Side-chain edits in a minibinder against an endodeoxyribonuclease

Target endodeoxyribonuclease, possibly a single domain of it: MSGLTIDMPLPPSVNNLFTNLKGGGRAKSAVYKAWIEEARWHVMIAWRNAGKPEWPAETPMRLDMRLGIEGRRRDCSNCVKAIEDLLVKNLPVPDDCWNDAGSWQRDETIPGLARVTIAALEQGGSG

Starting 80-residue minibinder: SEEEEEETRNISFKKLAKFFLSMLRFINEKGDKVSPKLKELFKPFKAFFFAVIFNDDGYEEALKIVSEGKKKFKKAKKKE

The predicted pose of the binder on its target:
């Protein structure tokens, strides 16, 4: 799926993704679970609207993110891991094609949203 | 023509998907305040919408069910 753009709600702050368990270890918080459920539907719907593109095997992906974080409330980089994990689990991308390149930037024109573009990583010359 | 029918289904899907996402947002914003009745009305809608995304067999039947669910959900939402 080259050139797929997905709009989704911004994930919760990194401090609110997990809760500590009594016996050790961590579990996803209620707010993170709710975000995953909502955001995964955004992902599946965008994939369907794009014609259900297939991802070629052994093809590295590039992720470019525009993050609608208003002002300086949160670091943009704190959104990246949750979005990557969501995409890996909800698109038909082989496990060995996780992203090798990407960018992220604040974009106050889309407040409350993350806009993610997924593309094949273009390589100059043969590898 | 098959091409015109496919385009009409895609437009209808996009409209229903937009409504579906707004239902998800409403349920998330209300959290524990969402009545069990509204949650129960939403479950079949999710199941059929998932089927429409991943399986085109029975697309017209799925659209009918989703359209009926849309009416029931809007009615129940107003009572919240």

The site lay mainly on a helical stretch of the target, where W41, M44 and I45 offered a hydrophobic surface between acidic E38 and basic R48 and K52. The starting binder covered it with F13, A17, F20, L21 and L24 from helix 1 and F49, F50, I53 and F54 from helix 2.

All structures and binding effects here were computed, not measured, and may be mistaken. Each mutant was built on and compared with the baseline, the best design up to that point. Residues below belong to the binder unless marked as the target's.

1. L21Q with N28D ranked far lower than the starting design. L21 had rested against target W41, H42 and I45, whereas N28 only grazed target A34 and E38. The mutant could not be placed reliably, plausibly because a polar amide suited that largely hydrophobic patch poorly.

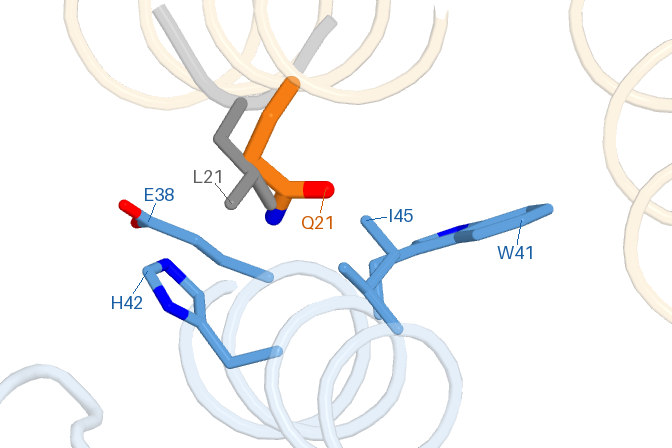
L21Q laid onto the earlier pose, with the old side chain gray, the new one orange and target E38, W41, H42 and I45 blue. Here and below, any dashes link polar atoms that lie close in one sampled model; the text goes by what most predictions agree on, which may be fewer bonds.

2. F20M and I53A were predicted to bind far worse. F20 had leaned on target W41, and I53 on target W41 and R48. No dependable complex emerged; losing an aromatic ring and a branched side chain together probably removed too much packing surface.

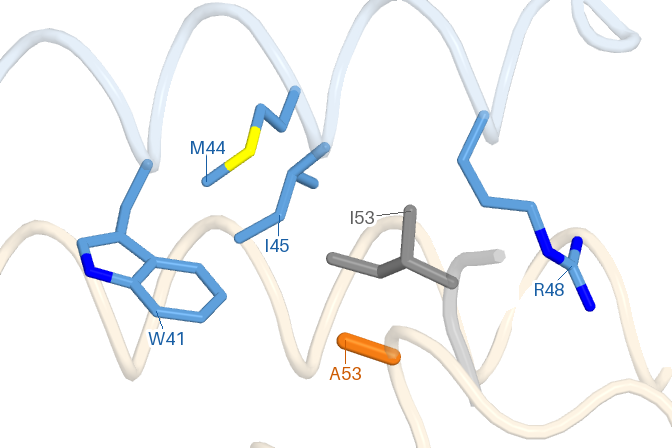
I53A laid onto the earlier pose, with target W41, M44, I45 and R48.

3. L24I with S67E ranked better and became the baseline. Isoleucine met target E38 and W41, just as leucine had, while position 67 on helix 3 stayed off the interface. Branching nearer the backbone may have improved the fit, although the contacts did not show why.

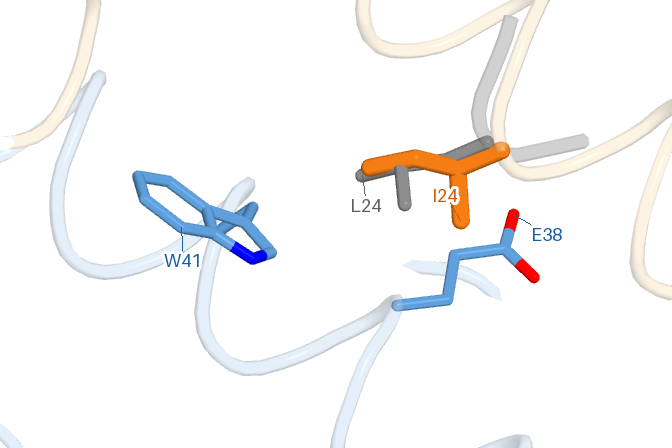
L24I beside target E38 and W41.

4. Combining F13E, K46W, V52E and F54D gave a far lower rank. F13 had lain against target R48 and K46 against target W41, while V52 and F54 brushed target R48 and K52, respectively. The mutant had no reliable binding mode. Three new acids near basic residues apparently could not make up for the lost nonpolar surface or the added tryptophan's bulk.

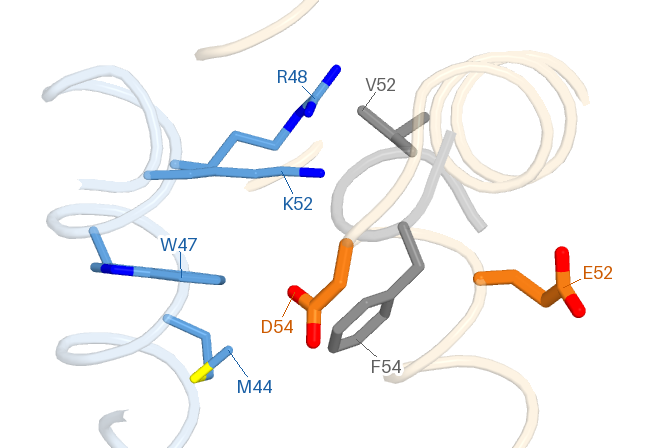
F54D and V52E with target M44, W47, R48 and K52.

5. K14A with I24L ranked worse. Alanine gave up a faint contact with target N49, and leucine kept the contacts with target E38 and W41. Together with mutant 3, this suggested a preference for isoleucine at 24, though neither mutant isolated it.

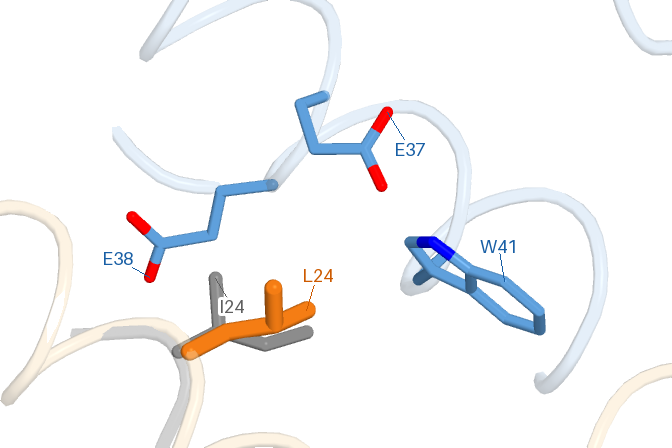
I24L near target E37, E38 and W41.

6. The F13T and I53W mutant was predicted to bind much worse. F13 had covered target R48, and I53 had nestled among target W41, M44, W47 and R48, its backbone hydrogen-bonded to target K52. No trustworthy placement was found. Tryptophan may have been too large for that space, or threonine too small to replace the ring.

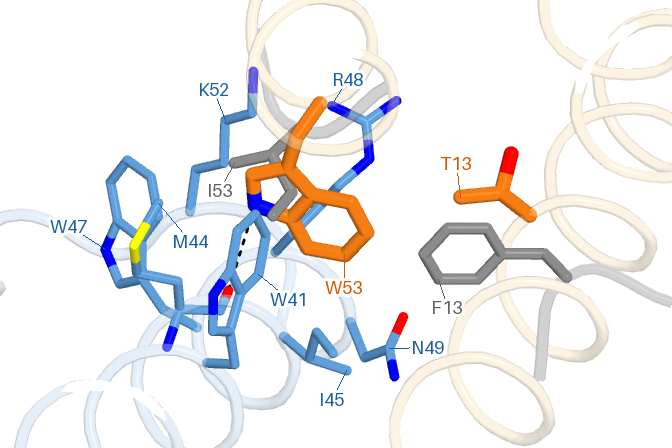
I53W and F13T with target W41, M44, I45, W47, R48, N49 and K52.

7. E5K and N10E ranked higher, and both were carried forward. In the baseline, N10 had no stable partner, but E10 formed a salt bridge with target R48. Position 5 stayed out of contact, so the new charge pair was the likelier cause.

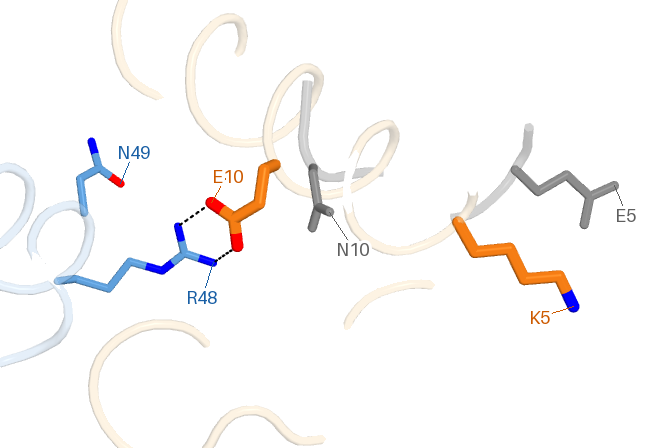
N10E and E5K with target R48 and N49.

8. L21M, I24A, F50M and F54L together ranked far worse. M21 kept target H42 but lost target W41 and I45, while A24 and L54 came away from the target. New contacts from M50 to target W41 and F13 to target I45 apparently did not offset the thinner hydrophobic core of the interface.

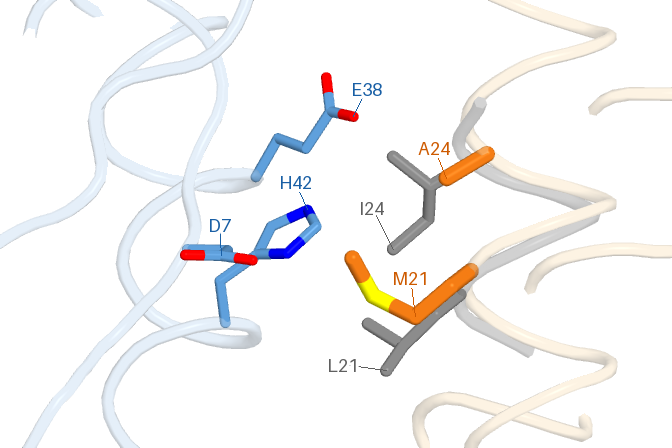
L21M and I24A, with the old binder laid onto the new pose, near target D7, E38 and H42.

9. F48S with G58S left the rank about unchanged, and the baseline stayed. Neither position engaged the target before or after, which probably explained the tolerance, even though some other contacts shifted.

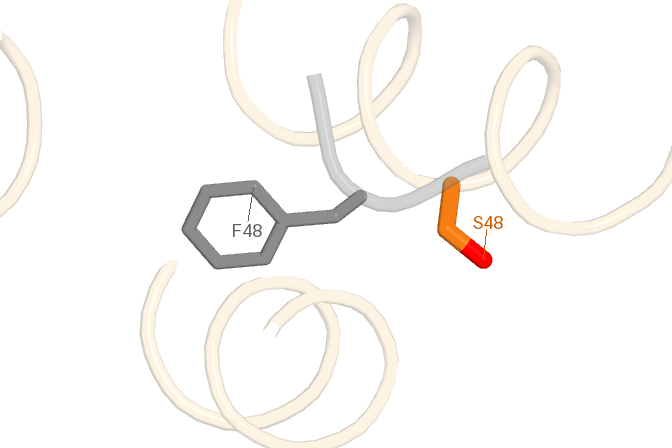
F48S, with no target residue close enough to draw.

10. K46A and V52I were predicted to bind far worse. K46 had paired its charge with target E37 and also lain along target W41, as lysine's long hydrocarbon stem allows. Alanine lost the salt bridge and scarcely reached the ring. That was a plausible cause, though V52I, off the interface, could have contributed.

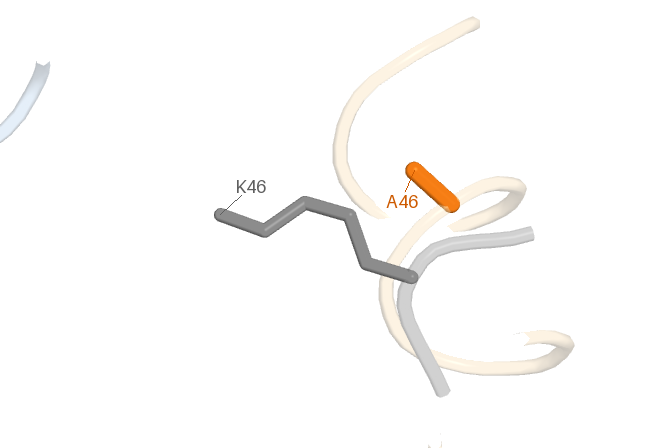
K46A, with the old binder laid onto the new pose and no target residue close enough to draw.

11. With L21A, I24M, F54I and D56E, the binder ranked far lower. L21 and I24 had both pressed on target W41, and F54 on target M44; D56 had no steady partner. The mutant's position was uncertain, but shortening L21 might have left a gap over target W41, H42 and I45.

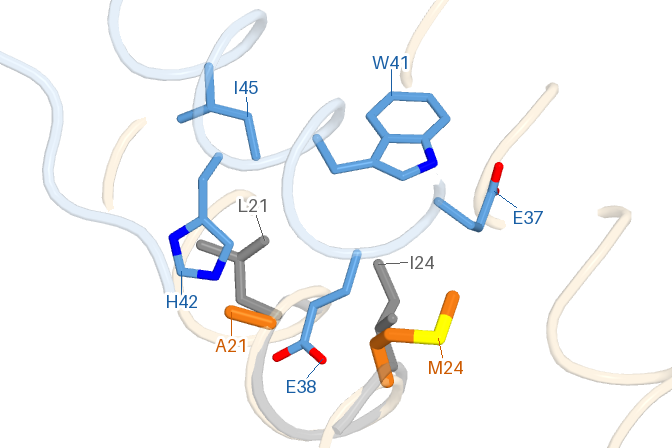
I24M and L21A laid onto the earlier pose, with target E37, E38, W41, H42 and I45.

12. E10Q with L21F ranked much worse. Neutral glutamine lost the salt bridge to target R48. F21 kept leucine's partners and added target E38, but A17 left target I45 and N28 lost its hydrogen bond to target E38. The larger ring may have displaced its neighbours, compounding the lost charge.

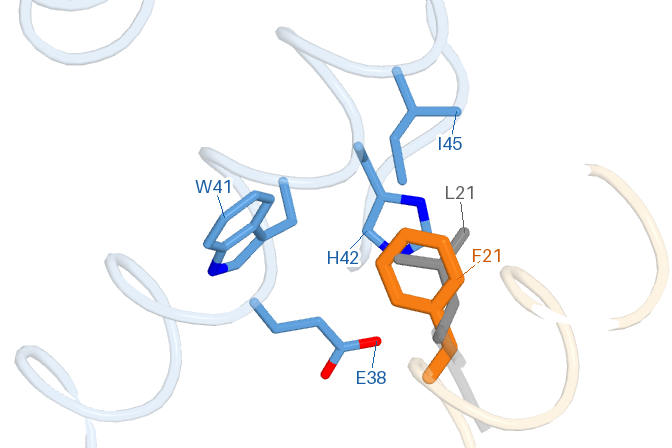
L21F among target E38, W41, H42 and I45.

13. G31P and F50E ranked about the same as the baseline and were not kept. Loop position 31 made no steady target contact. F50 had only skimmed target W41, and glutamate settled against it, suggesting that position 50 did not need a ring.

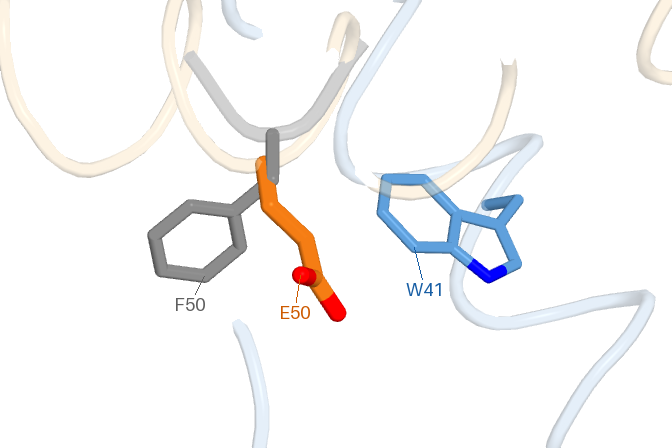
F50E beside target W41.

14. L21M plus F50W was predicted to bind far worse. Methionine held target W41 and H42 but lost target I45, while W50 rested on target W41. An unbranched chain may have filled leucine's space poorly, or tryptophan may have crowded the interface.

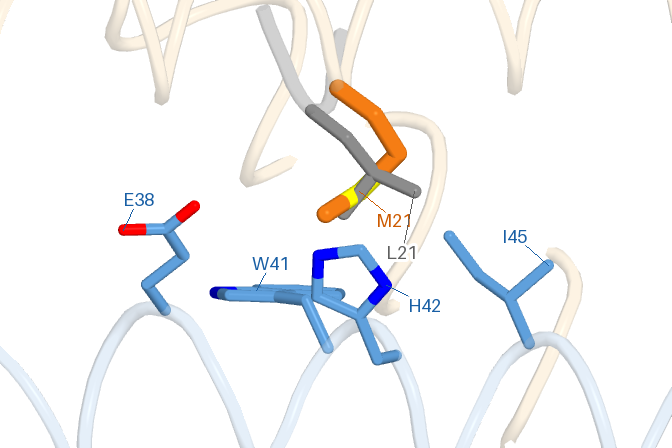
L21M with target E38, W41, H42 and I45.

15. K5L, K39Q, V52I and G58Q ranked lower. None of these positions held a target contact before or after, so direct interactions did not explain the result. Elsewhere, some contacts formed while F20 lost target I45 and I53 lost target M44, hinting at an indirect shift.

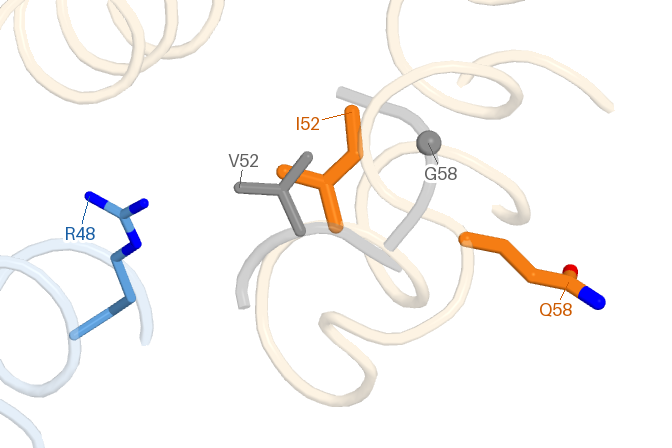
V52I and G58Q with target R48.

16. The pair E10K and F49Y ranked far worse. E10 had bridged to target R48 and F49 had sat against target W41; the mutant yielded no credible complex. Lysine would be expected to repel the arginine, and tyrosine's hydroxyl may have been awkward to bury.

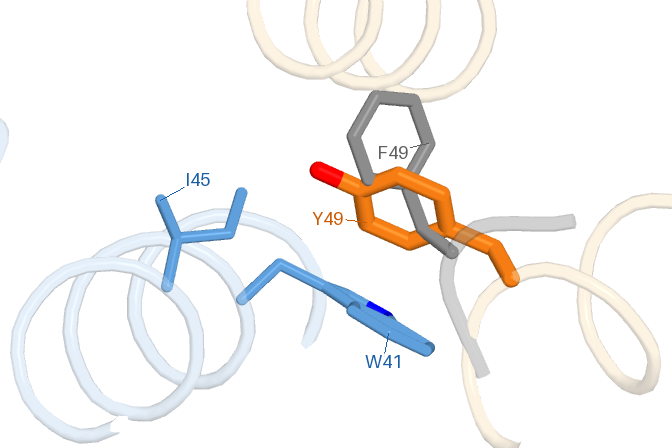
F49Y near target W41 and I45.

17. K37E, F50E, V66M and E80N were predicted to bind better and together made the new baseline. Of these positions, only 50 met the target, with glutamate lying against target W41. Elsewhere, F49 gained target I45, F54 gained target W41, and D56 formed a salt bridge with target K52. Since F50E had brought no gain in mutant 13, no single edit could take the credit.

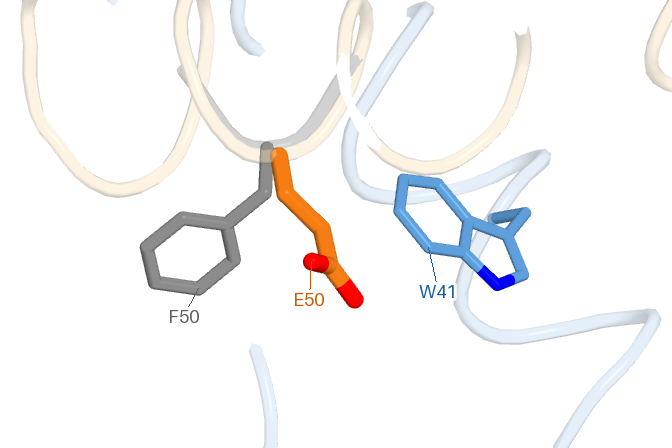
F50E against target W41.

18. L21M with F49I ranked far lower. L21 and F49 had both contacted target W41 and I45, from different helices. The mutant could not be positioned with confidence, perhaps because both sides of that fit changed shape at once.

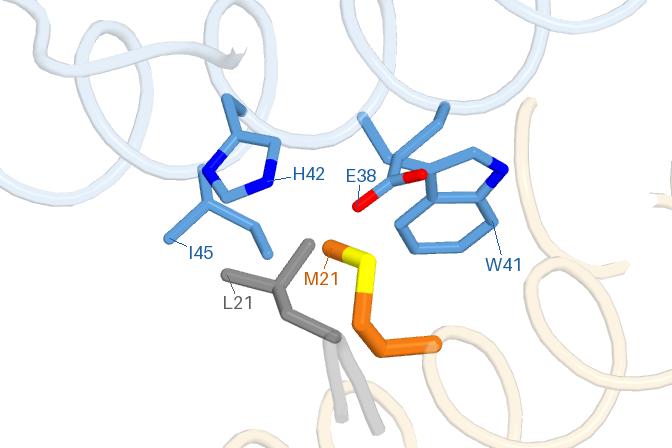
L21M near target E38, W41, H42 and I45.

The best design was mutant 17, which carried E5K, N10E, L24I, K37E, F50E, V66M, S67E and E80N. It ranked far better than the start, and its interface was predicted with confidence.

Its sequence: SEEEKEETREISFKKLAKFFLSMIRFINEKGDKVSPELKELFKPFKAFFEAVIFNDDGYEEALKIMEEGKKKFKKAKKKN

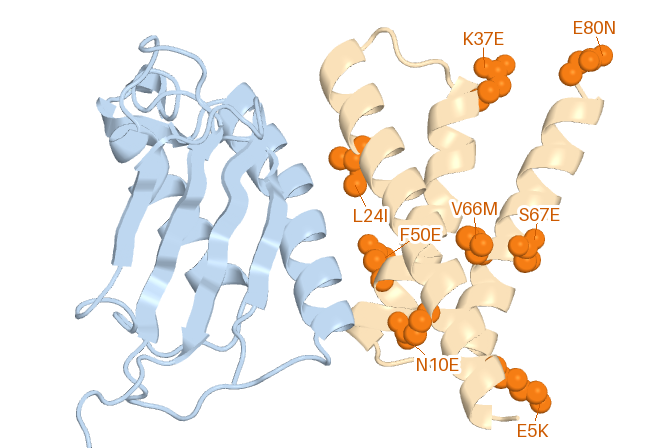
The whole final complex, with the target pale blue, the binder pale orange and side chains that differ from the start as orange spheres.

The predictions favored a closely fitted hydrophobic cover over target W41, M44 and I45: leucine at 21, isoleucine at 24 and 53, phenylalanine at 20, 49 and 54, and alanine at 17. Around it they favored complementary polar groups, with acidic E10 and D56 facing target R48 and K52, and R25 and N28 facing target E38. F13 on target R48 and the long K46 on target W41 completed the rim, while position 50 accepted glutamate.

Because edits came in groups, the warnings remained inferences. Every mutant that replaced L21 ranked far lower, as did those that removed the acid at 10 or altered F13, K46, F49, I53 or F54. The predictions thus favored matching charges at the edge and avoiding smaller, bulkier or more polar side chains at the hydrophobic center.